Engineer: The target is a Rieske (2Fe-2S) protein from Alphaproteobacteria, and the site mixes exposed backbone, aliphatic side chains and charges of both signs. How does a nanobody cover the greasy parts while satisfying the polar groups between them?

The target sequence: MSTDIGAAHDFAERQVRIVDVAQRQIGIVRWRGDFYALSNICSHQGGPLCRGVLSGRLGATAPGEIVLDDTVPLIACPWHGWEFDVRTGRAILDPTLRVRTYPVRVAAGRVILDLDRVGAENVLASEA

The starting nanobody: EVQLVESGGGLVQAGGSLRLSCVASGIIVSISPIAWYRQPPGNERDWVATIYGGRTGYADSVKGRFTVSRDNAKNTLYLQMNSLEPEDTATYYCWDHFPEIWGQGTLVTVSS

In silico complex, binder last:
Amino acid sequence: MSTDIGAAHDFAERQVRIVDVAQRQIGIVRWRGDFYALSNICSHQGGPLCRGVLSGRLGATAPGEIVLDDTVPLIACPWHGWEFDVRTGRAILDPTLRVRTYPVRVAAGRVILDLDRVGAENVLASEA
Amino acid sequence: EVQLVESGGGLVQAGGSLRLSCVASGIIVSISPIAWYRQPPGNERDWVATIYGGRTGYADSVKGRFTVSRDNAKNTLYLQMNSLEPEDTATYYCWDHFPEIWGQGTLVTVSS
Repeated sequence: MSTDIGAAHDFAERQVRIVDVAQRQIGIVRWRGDFYALSNICSHQGGPLCRGVLSGRLGATAPGEIVLDDTVPLIACPWHGWEFDVRTGRAILDPTLRVRTYPVRVAAGRVILDLDRVGAENVLASEA
Repeated sequence: EVQLVESGGGLVQAGGSLRLSCVASGIIVSISPIAWYRQPPGNERDWVATIYGGRTGYADSVKGRFTVSRDNAKNTLYLQMNSLEPEDTATYYCWDHFPEIWGQGTLVTVSS
């Protein structure tokens, strides 16, 4: 089941928008031009994950040189601050905890959400 | 250049203890989400433990037996492994998501 959830240009970069589709609350994230979709139900204790803070990850390549890794979009649940990798739905602290992700694509300028499949980790790709 | 170098592996009897070290260069362990994984012979890599943001996480199979910690002055992550079982036999790796880097691994063999 694929659902058109709006024009791609209406989704702001580095922001999450919660949409209601098929009685599910789903957060739509636009990050570095790509779209991701994940459940608004935090797997830790059920909090509203997508009302949390969306950010990149801090790192350092040398002592005293702080860098931001913008390739890794993280969202922090507002209840207990658990961070999840938006691309995979896995918690950073415990990768066995996971929120459901959903495939999302852009076709003809429209954002298309697929509710029948799990996101990027549902199939191991053997192809480069 | 980012490098992670594990050490401290070896042969130990069931019920024994080992402490593994992961020395990092090119990253700062106090602010990086760094994890321990292990790969049993012939199997996939399994998550063991993570330290991040002053919090720790453990796989159910090691809770209460393993403790992850760090020494910021030495830029080193540790894994204290107690009450070792033969099922803990694996090559242990440390891993950093930013940049995504694995160490070369250190072998732990737990004899029955």

Analyst: Every structure and binding effect here is computed, with none measured. Numbering runs sequentially along each chain, without an antibody scheme. Initially, the binder's CDR1 lies against target Gly59, Ala60, Pro63 and Ile92, while CDR2 meets His80, Glu83, Ile92 and Leu93. CDR3 reaches target Arg57, and framework Trp47 covers target Asp94 and Pro95. Each mutant is compared with the template, the best design so far.

Engineer: What does Ile28Asp/Pro99Arg do, in CDR1 and CDR3?

Analyst: It is a better predicted binder and becomes the template. The contacts don't explain why: Asp28 gives up isoleucine's hold on target Ala60 and Pro63, and Arg99 puts a positive charge near target Arg57, which proline only grazed.

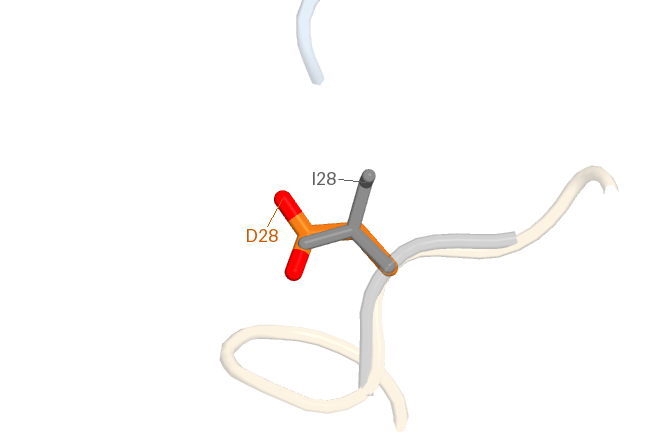
Ile28Asp, with no target residue near enough to draw; close-ups show old side chains in gray, new ones in orange and target residues in blue. These views use one predicted model apiece and draw its polar contacts as dashes; the discussion ignores those that don't recur across predictions.

Engineer: And Ser32Gln, in CDR1?

Analyst: It ranks about the same, so the template stays. Serine had no lasting contact, while the longer glutamine hydrogen-bonds to target Arg57. Binder Asp28 also reaches target Pro63 and Gly64, and binder Tyr37 meets target Leu124. Extra contacts need not add predicted affinity.

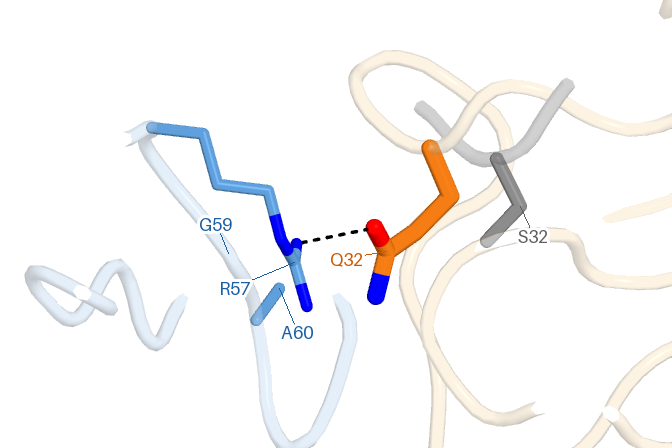
Ser32Gln with target Arg57, Gly59 and Ala60.

Engineer: How about Ile31Leu/Tyr52Phe/Gly57Leu/Arg99Leu, across all three loops?

Analyst: That is predicted to bind far worse, with no reliable placement on the target. Phenylalanine lacks the hydroxyl that binder Tyr52 offers target Glu83, a plausible cost. But the mutant also reshapes binder Ile31 against target Gly59 and adds bulk at binder Gly57 near target Leu93, so the cause stays open.

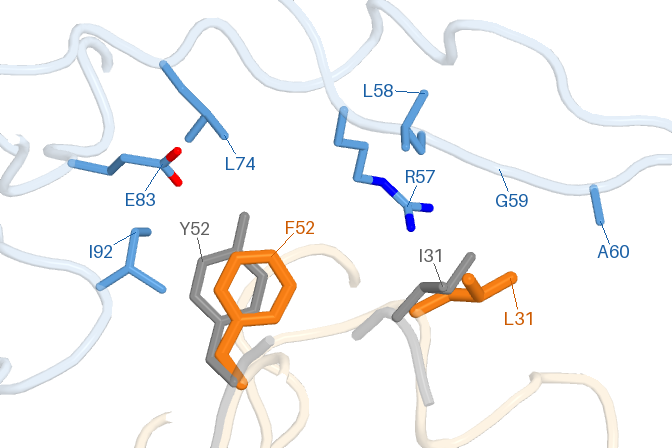
Tyr52Phe and Ile31Leu, overlaid on the template's pose, with target residues including Gly59, Glu83 and Ile92.

Engineer: What about the more polar Ile31Thr/Tyr52Glu/Phe98Arg/Arg99Gln?

Analyst: It ranks far worse, and its pose is uncertain. In the template's arrangement, binder Glu52 would face target Glu83, and binder Arg98 would replace a ring lying against target Arg57, Val72 and Leu74. Either pairing of like charges could hurt.

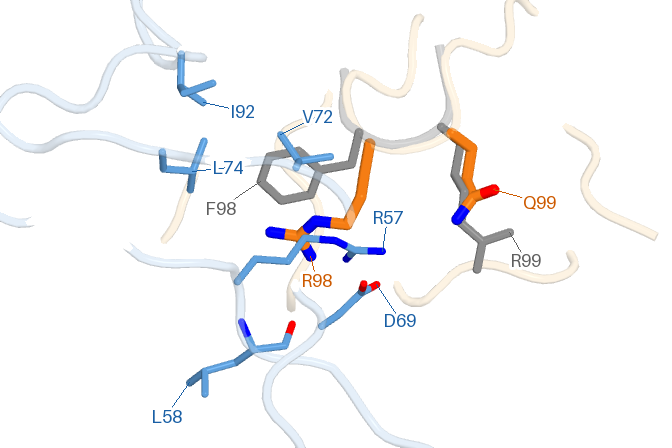
Phe98Arg and Arg99Gln, overlaid on the template's pose, with target residues including Arg57, Val72 and Leu74.

Engineer: And Tyr52Phe/Arg55Tyr/Phe98Ala/Glu100Asp, in CDR2 and CDR3?

Analyst: This is a far poorer predicted binder, without a dependable pose. It removes the hydroxyl facing target Glu83 and the ring beside target Arg57, and changes a side chain lying on target Leu93. It also shortens the acid that forms a salt bridge with target Arg87. These effects can't be separated.

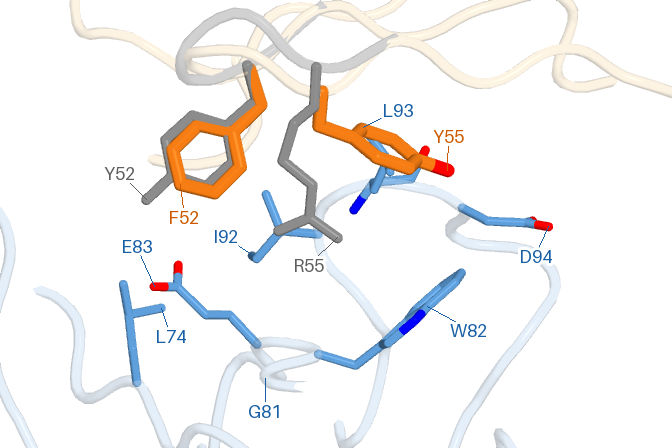
Tyr52Phe and Arg55Tyr, overlaid on the template's pose, with target residues including Glu83, Ile92 and Leu93.

Engineer: What does Arg99Tyr do alone?

Analyst: It is expected to reduce affinity. Removing the like charge beside target Arg57 sounds helpful, yet the tyrosine mutant has no convincing pose. The contacts offer no explanation, and Arg99 stays.

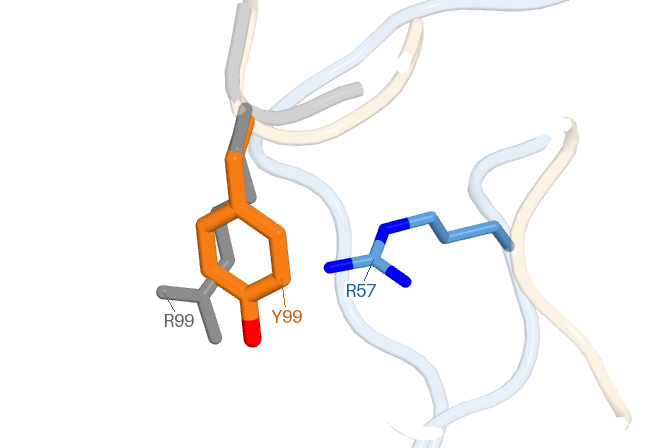
Arg99Tyr, overlaid on the template's pose, with target Arg57.

Engineer: How does Ser32Gln/Ile34Met fare?

Analyst: It is predicted to bind far more weakly, and no clear pose emerges. Neither original residue holds the target steadily. Since Ser32Gln alone was neutral, suspicion falls on methionine or the pairing, perhaps through altered support for CDR1.

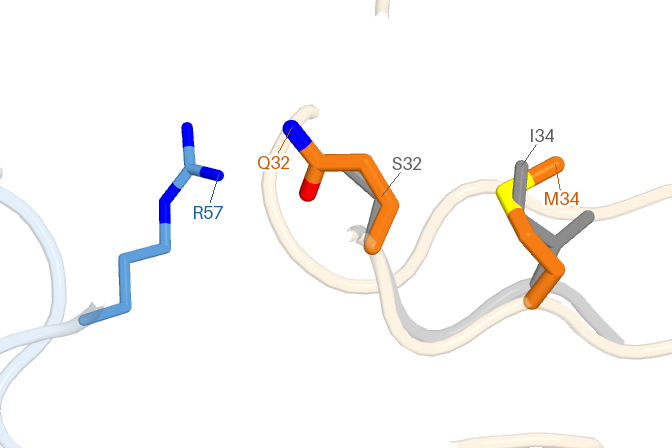
Ser32Gln and Ile34Met, overlaid on the template's pose, with target Arg57.

Engineer: And Thr50Val/Arg55His, both in CDR2?

Analyst: The pair ranks far worse and can't be placed reliably. Both original residues lie against target Leu93, and binder Thr50 hydrogen-bonds to its backbone. Valine has threonine's shape without the hydroxyl, so it may leave that backbone unsatisfied, though histidine could also contribute.

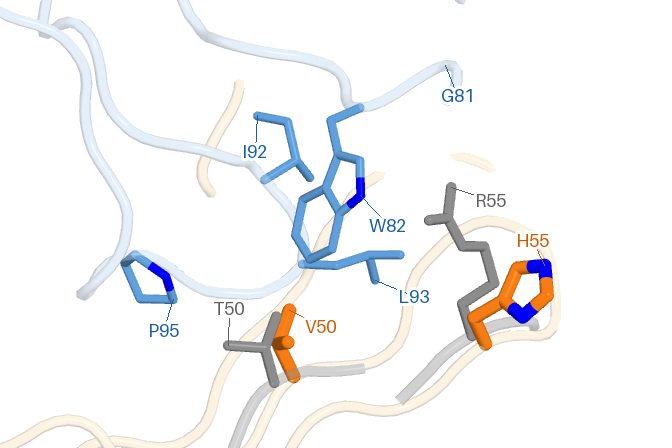
Thr50Val and Arg55His with target residues including Trp82, Ile92 and Leu93.

Engineer: What happens with Phe98Tyr, in CDR3?

Analyst: It is predicted to bind worse. The ring stays against target Arg57 but trades Val72 and Leu74 for Leu58 and Gly59. I infer that the added hydroxyl suits this largely nonpolar patch poorly.

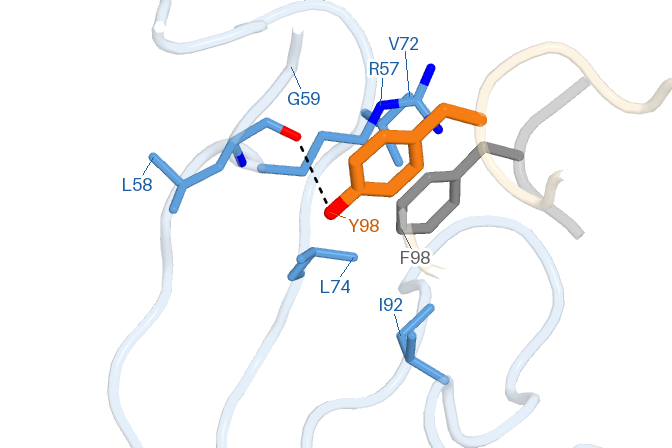
Phe98Tyr with target Arg57, Leu58, Gly59, Val72, Leu74 and Ile92.

Engineer: And Ile31Thr/Arg55Gln?

Analyst: Predicted binding is essentially unchanged, and the template stands. Threonine only brushes target Leu58 and Gly59, where isoleucine sat against Gly59. Glutamine keeps arginine's contact with target Leu93, suggesting that binder position 55 can do without a charge.

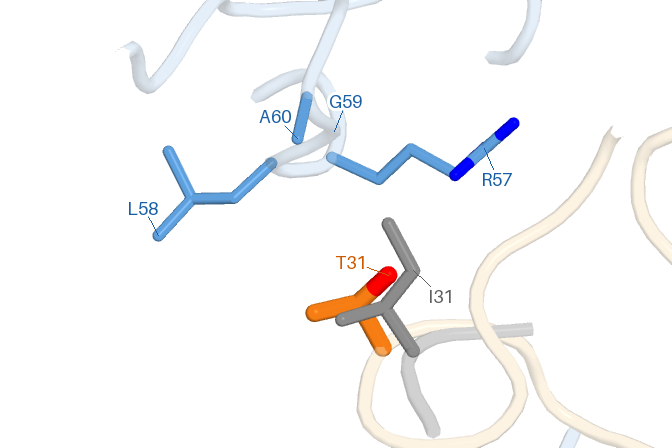
Ile31Thr with target Arg57, Leu58, Gly59 and Ala60.

Engineer: What of Val29Ile/Ser32Gln/Thr56Ser/His97Ser?

Analyst: It is predicted to bind more tightly and becomes the template. The pose shifts. Binder His97 had a hydrogen bond to target Asp85 and touched Ile92, whereas Ser97 bonds to target Arg57 through its own backbone. Binder Gln32 settles on target Gly59, Asp28 gains target Ala62 and Pro63, and Phe98 moves from target Arg57 and Leu74 toward Leu58. Binder Ile29 and Ser56, like their predecessors, make little or no contact. The new seating may explain the gain, but no single swap can claim it.

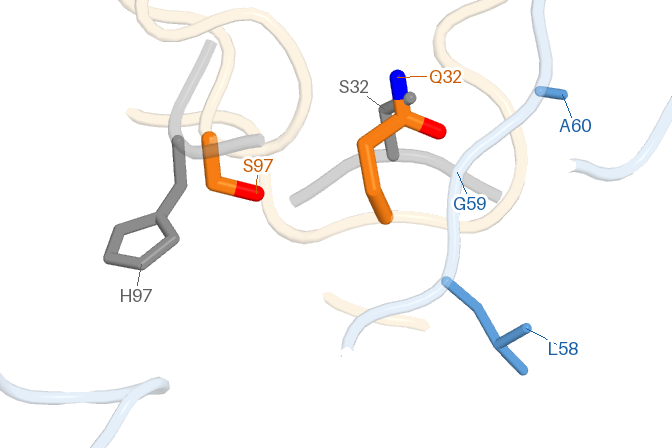
His97Ser and Ser32Gln, with the old binder overlaid on the new pose, beside target Leu58, Gly59 and Ala60.

Engineer: How does Ile31Pro affect this template?

Analyst: It is expected to reduce affinity greatly, leaving the pose unresolved. Binder Ile31 now covers target Gly59, Ala60 and Ile66. Proline has less reach and constrains the backbone, and either could unsettle CDR1.

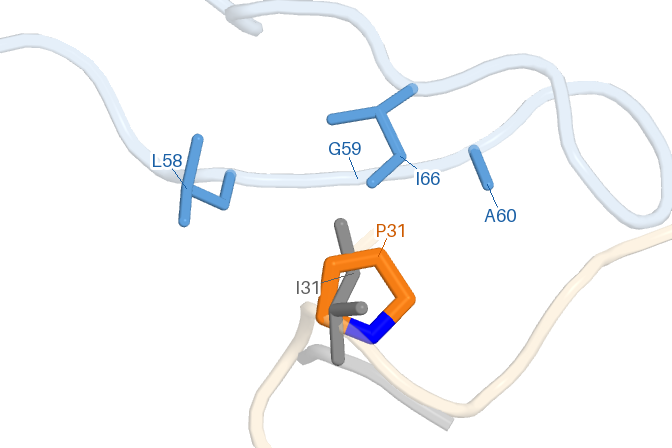
Ile31Pro with target Leu58, Gly59, Ala60 and Ile66.

Engineer: And Pro33Ala, in the same loop?

Analyst: That is a far better predicted binder, and it is carried forward. Proline rested against target Ile92, which alanine hardly reaches, so direct contact doesn't explain the gain. Perhaps a small residue without proline's ring lets the loop settle more comfortably.

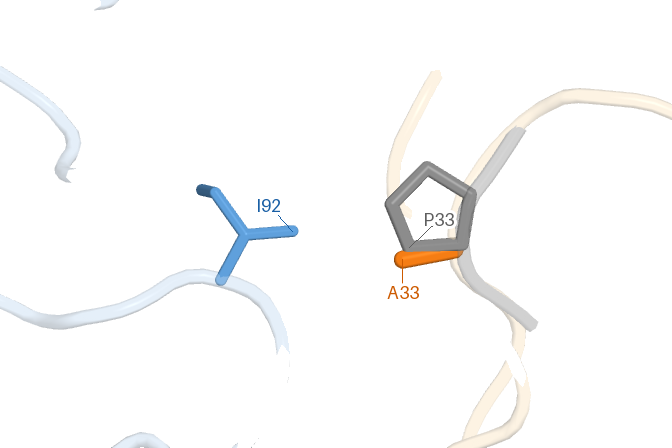
Pro33Ala with target Ile92.

Engineer: What about Asp28Thr/Tyr52Leu/Ser97Phe/Glu100Tyr?

Analyst: It ranks far worse, with no trustworthy pose. The swaps remove binder Glu100's salt bridges to target Arg57 and Arg87, and Tyr52's bond to target Glu83. They also add bulk where binder Ser97 meets target Arg57 and alter Asp28 beside target Ala60. Any of these might matter.

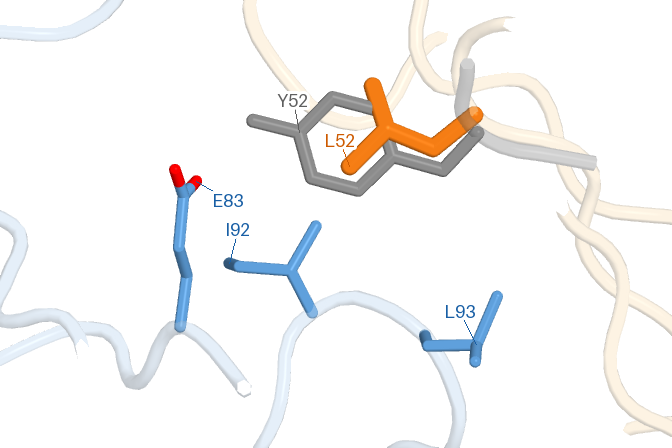
Tyr52Leu, overlaid on the template's pose, with target Glu83, Ile92 and Leu93.

Engineer: And Asp28Gln/Ala33Val, within CDR1?

Analyst: Those are predicted to bind far worse, and the placement is doubtful. Binder Asp28 pairs backbone to backbone with target Ala60 and nestles against Ala62 and Pro63. A longer side chain might disturb that, or branched valine might crowd the loop near target Ile92.

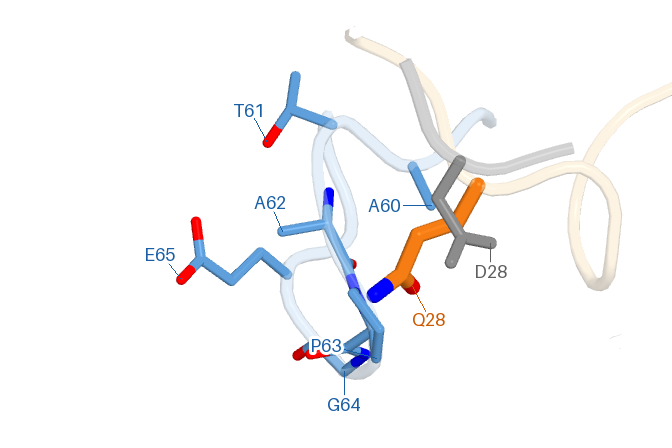
Asp28Gln, overlaid on the template's pose, with target Ala60 through Glu65.

Engineer: What does Tyr52Leu do by itself?

Analyst: It makes a far poorer predicted binder, lacking a credible pose. Tyrosine hydrogen-bonds to target Glu83 and lays its ring against Glu83 and Ile92. Leucine offers neither hydroxyl nor ring. This isolates the position's importance, though not which feature matters more.

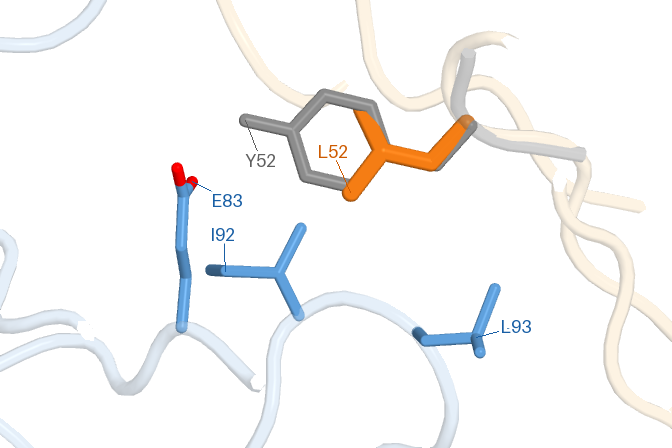
Tyr52Leu alone, overlaid on the template's pose, with target Glu83, Ile92 and Leu93.

Engineer: And Ile29Val/Ile31Arg/Gln32Ser/Ser97Gly?

Analyst: That mutant is predicted to bind far more weakly. Binder Arg31 keeps only target Gly59, where isoleucine also covered Leu58, Ala60 and Ile66. Binder Ser32 leaves target Gly59, Gly97 loses the bond to target Arg57, and Val29 remains out of contact. The pose shifts, pulling binder Asp28 off target Ala60 and Ala62. New contacts, such as binder Trp95 against target Pro95, apparently don't compensate.

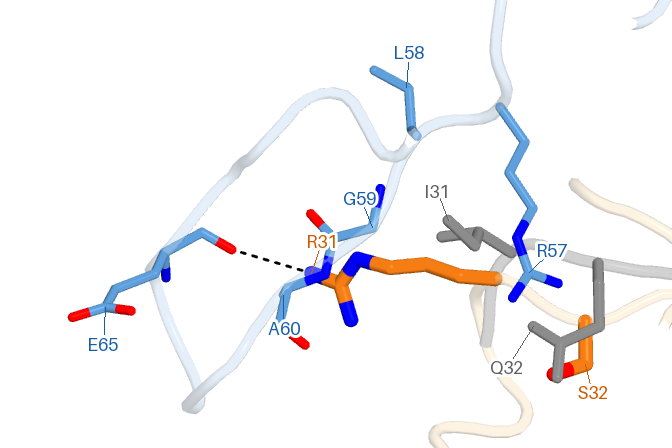
Ile31Arg and Gln32Ser, with the old binder overlaid on the new pose, beside target residues including Leu58, Gly59 and Ala60.

Engineer: Which design comes out best overall?

Analyst: The one carrying Ile28Asp/Val29Ile/Ser32Gln/Pro33Ala/Thr56Ser/His97Ser/Pro99Arg. It ranks far better than the start, with moderate confidence in its predicted interface.

Its sequence: EVQLVESGGGLVQAGGSLRLSCVASGIDISIQAIAWYRQPPGNERDWVATIYGGRSGYADSVKGRFTVSRDNAKNTLYLQMNSLEPEDTATYYCWDSFREIWGQGTLVTVSS

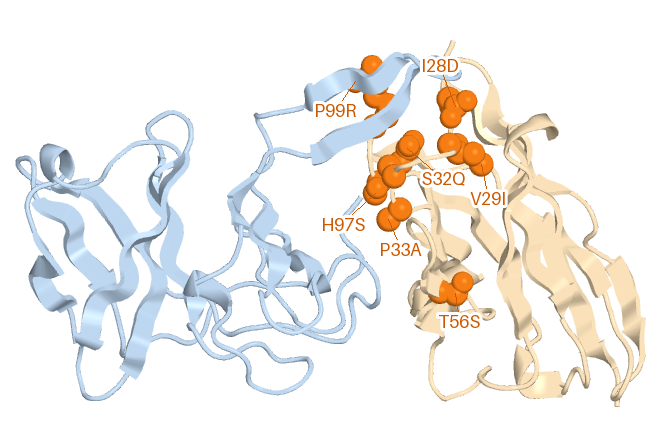
The final complex, with the target pale blue, the binder pale orange and side chains that differ from the start as orange spheres.

Engineer: So what does this target want from a binder?

Analyst: The predictions favor close coverage of the target strand from Arg57 to Ala62. Binder Asp28 pairs with its backbone, and Ile31, Gln32 and Phe98 lie along it. The backbones of binder Ser97 and Phe98 hydrogen-bond to target Arg57, while the acidic Glu100 bridges target Arg57 and Arg87.

On the other part of the site, they favor binder Tyr52, with its hydroxyl at target Glu83 and its ring on Ile92. Binder Thr50 offers a hydroxyl to target Leu93's backbone, and Trp47 covers target Asp94 through Thr96, although neither is tested alone. Binder Arg55 lies on target Leu93 and bonds to His80's backbone, but glutamine seems tolerable there.

Within the binder, the predictions prefer alanine to proline at 33, and argue against proline at 31, leucine at 52 and tyrosine at 98 or 99. Mutants that strip several polar contacts together also fare poorly.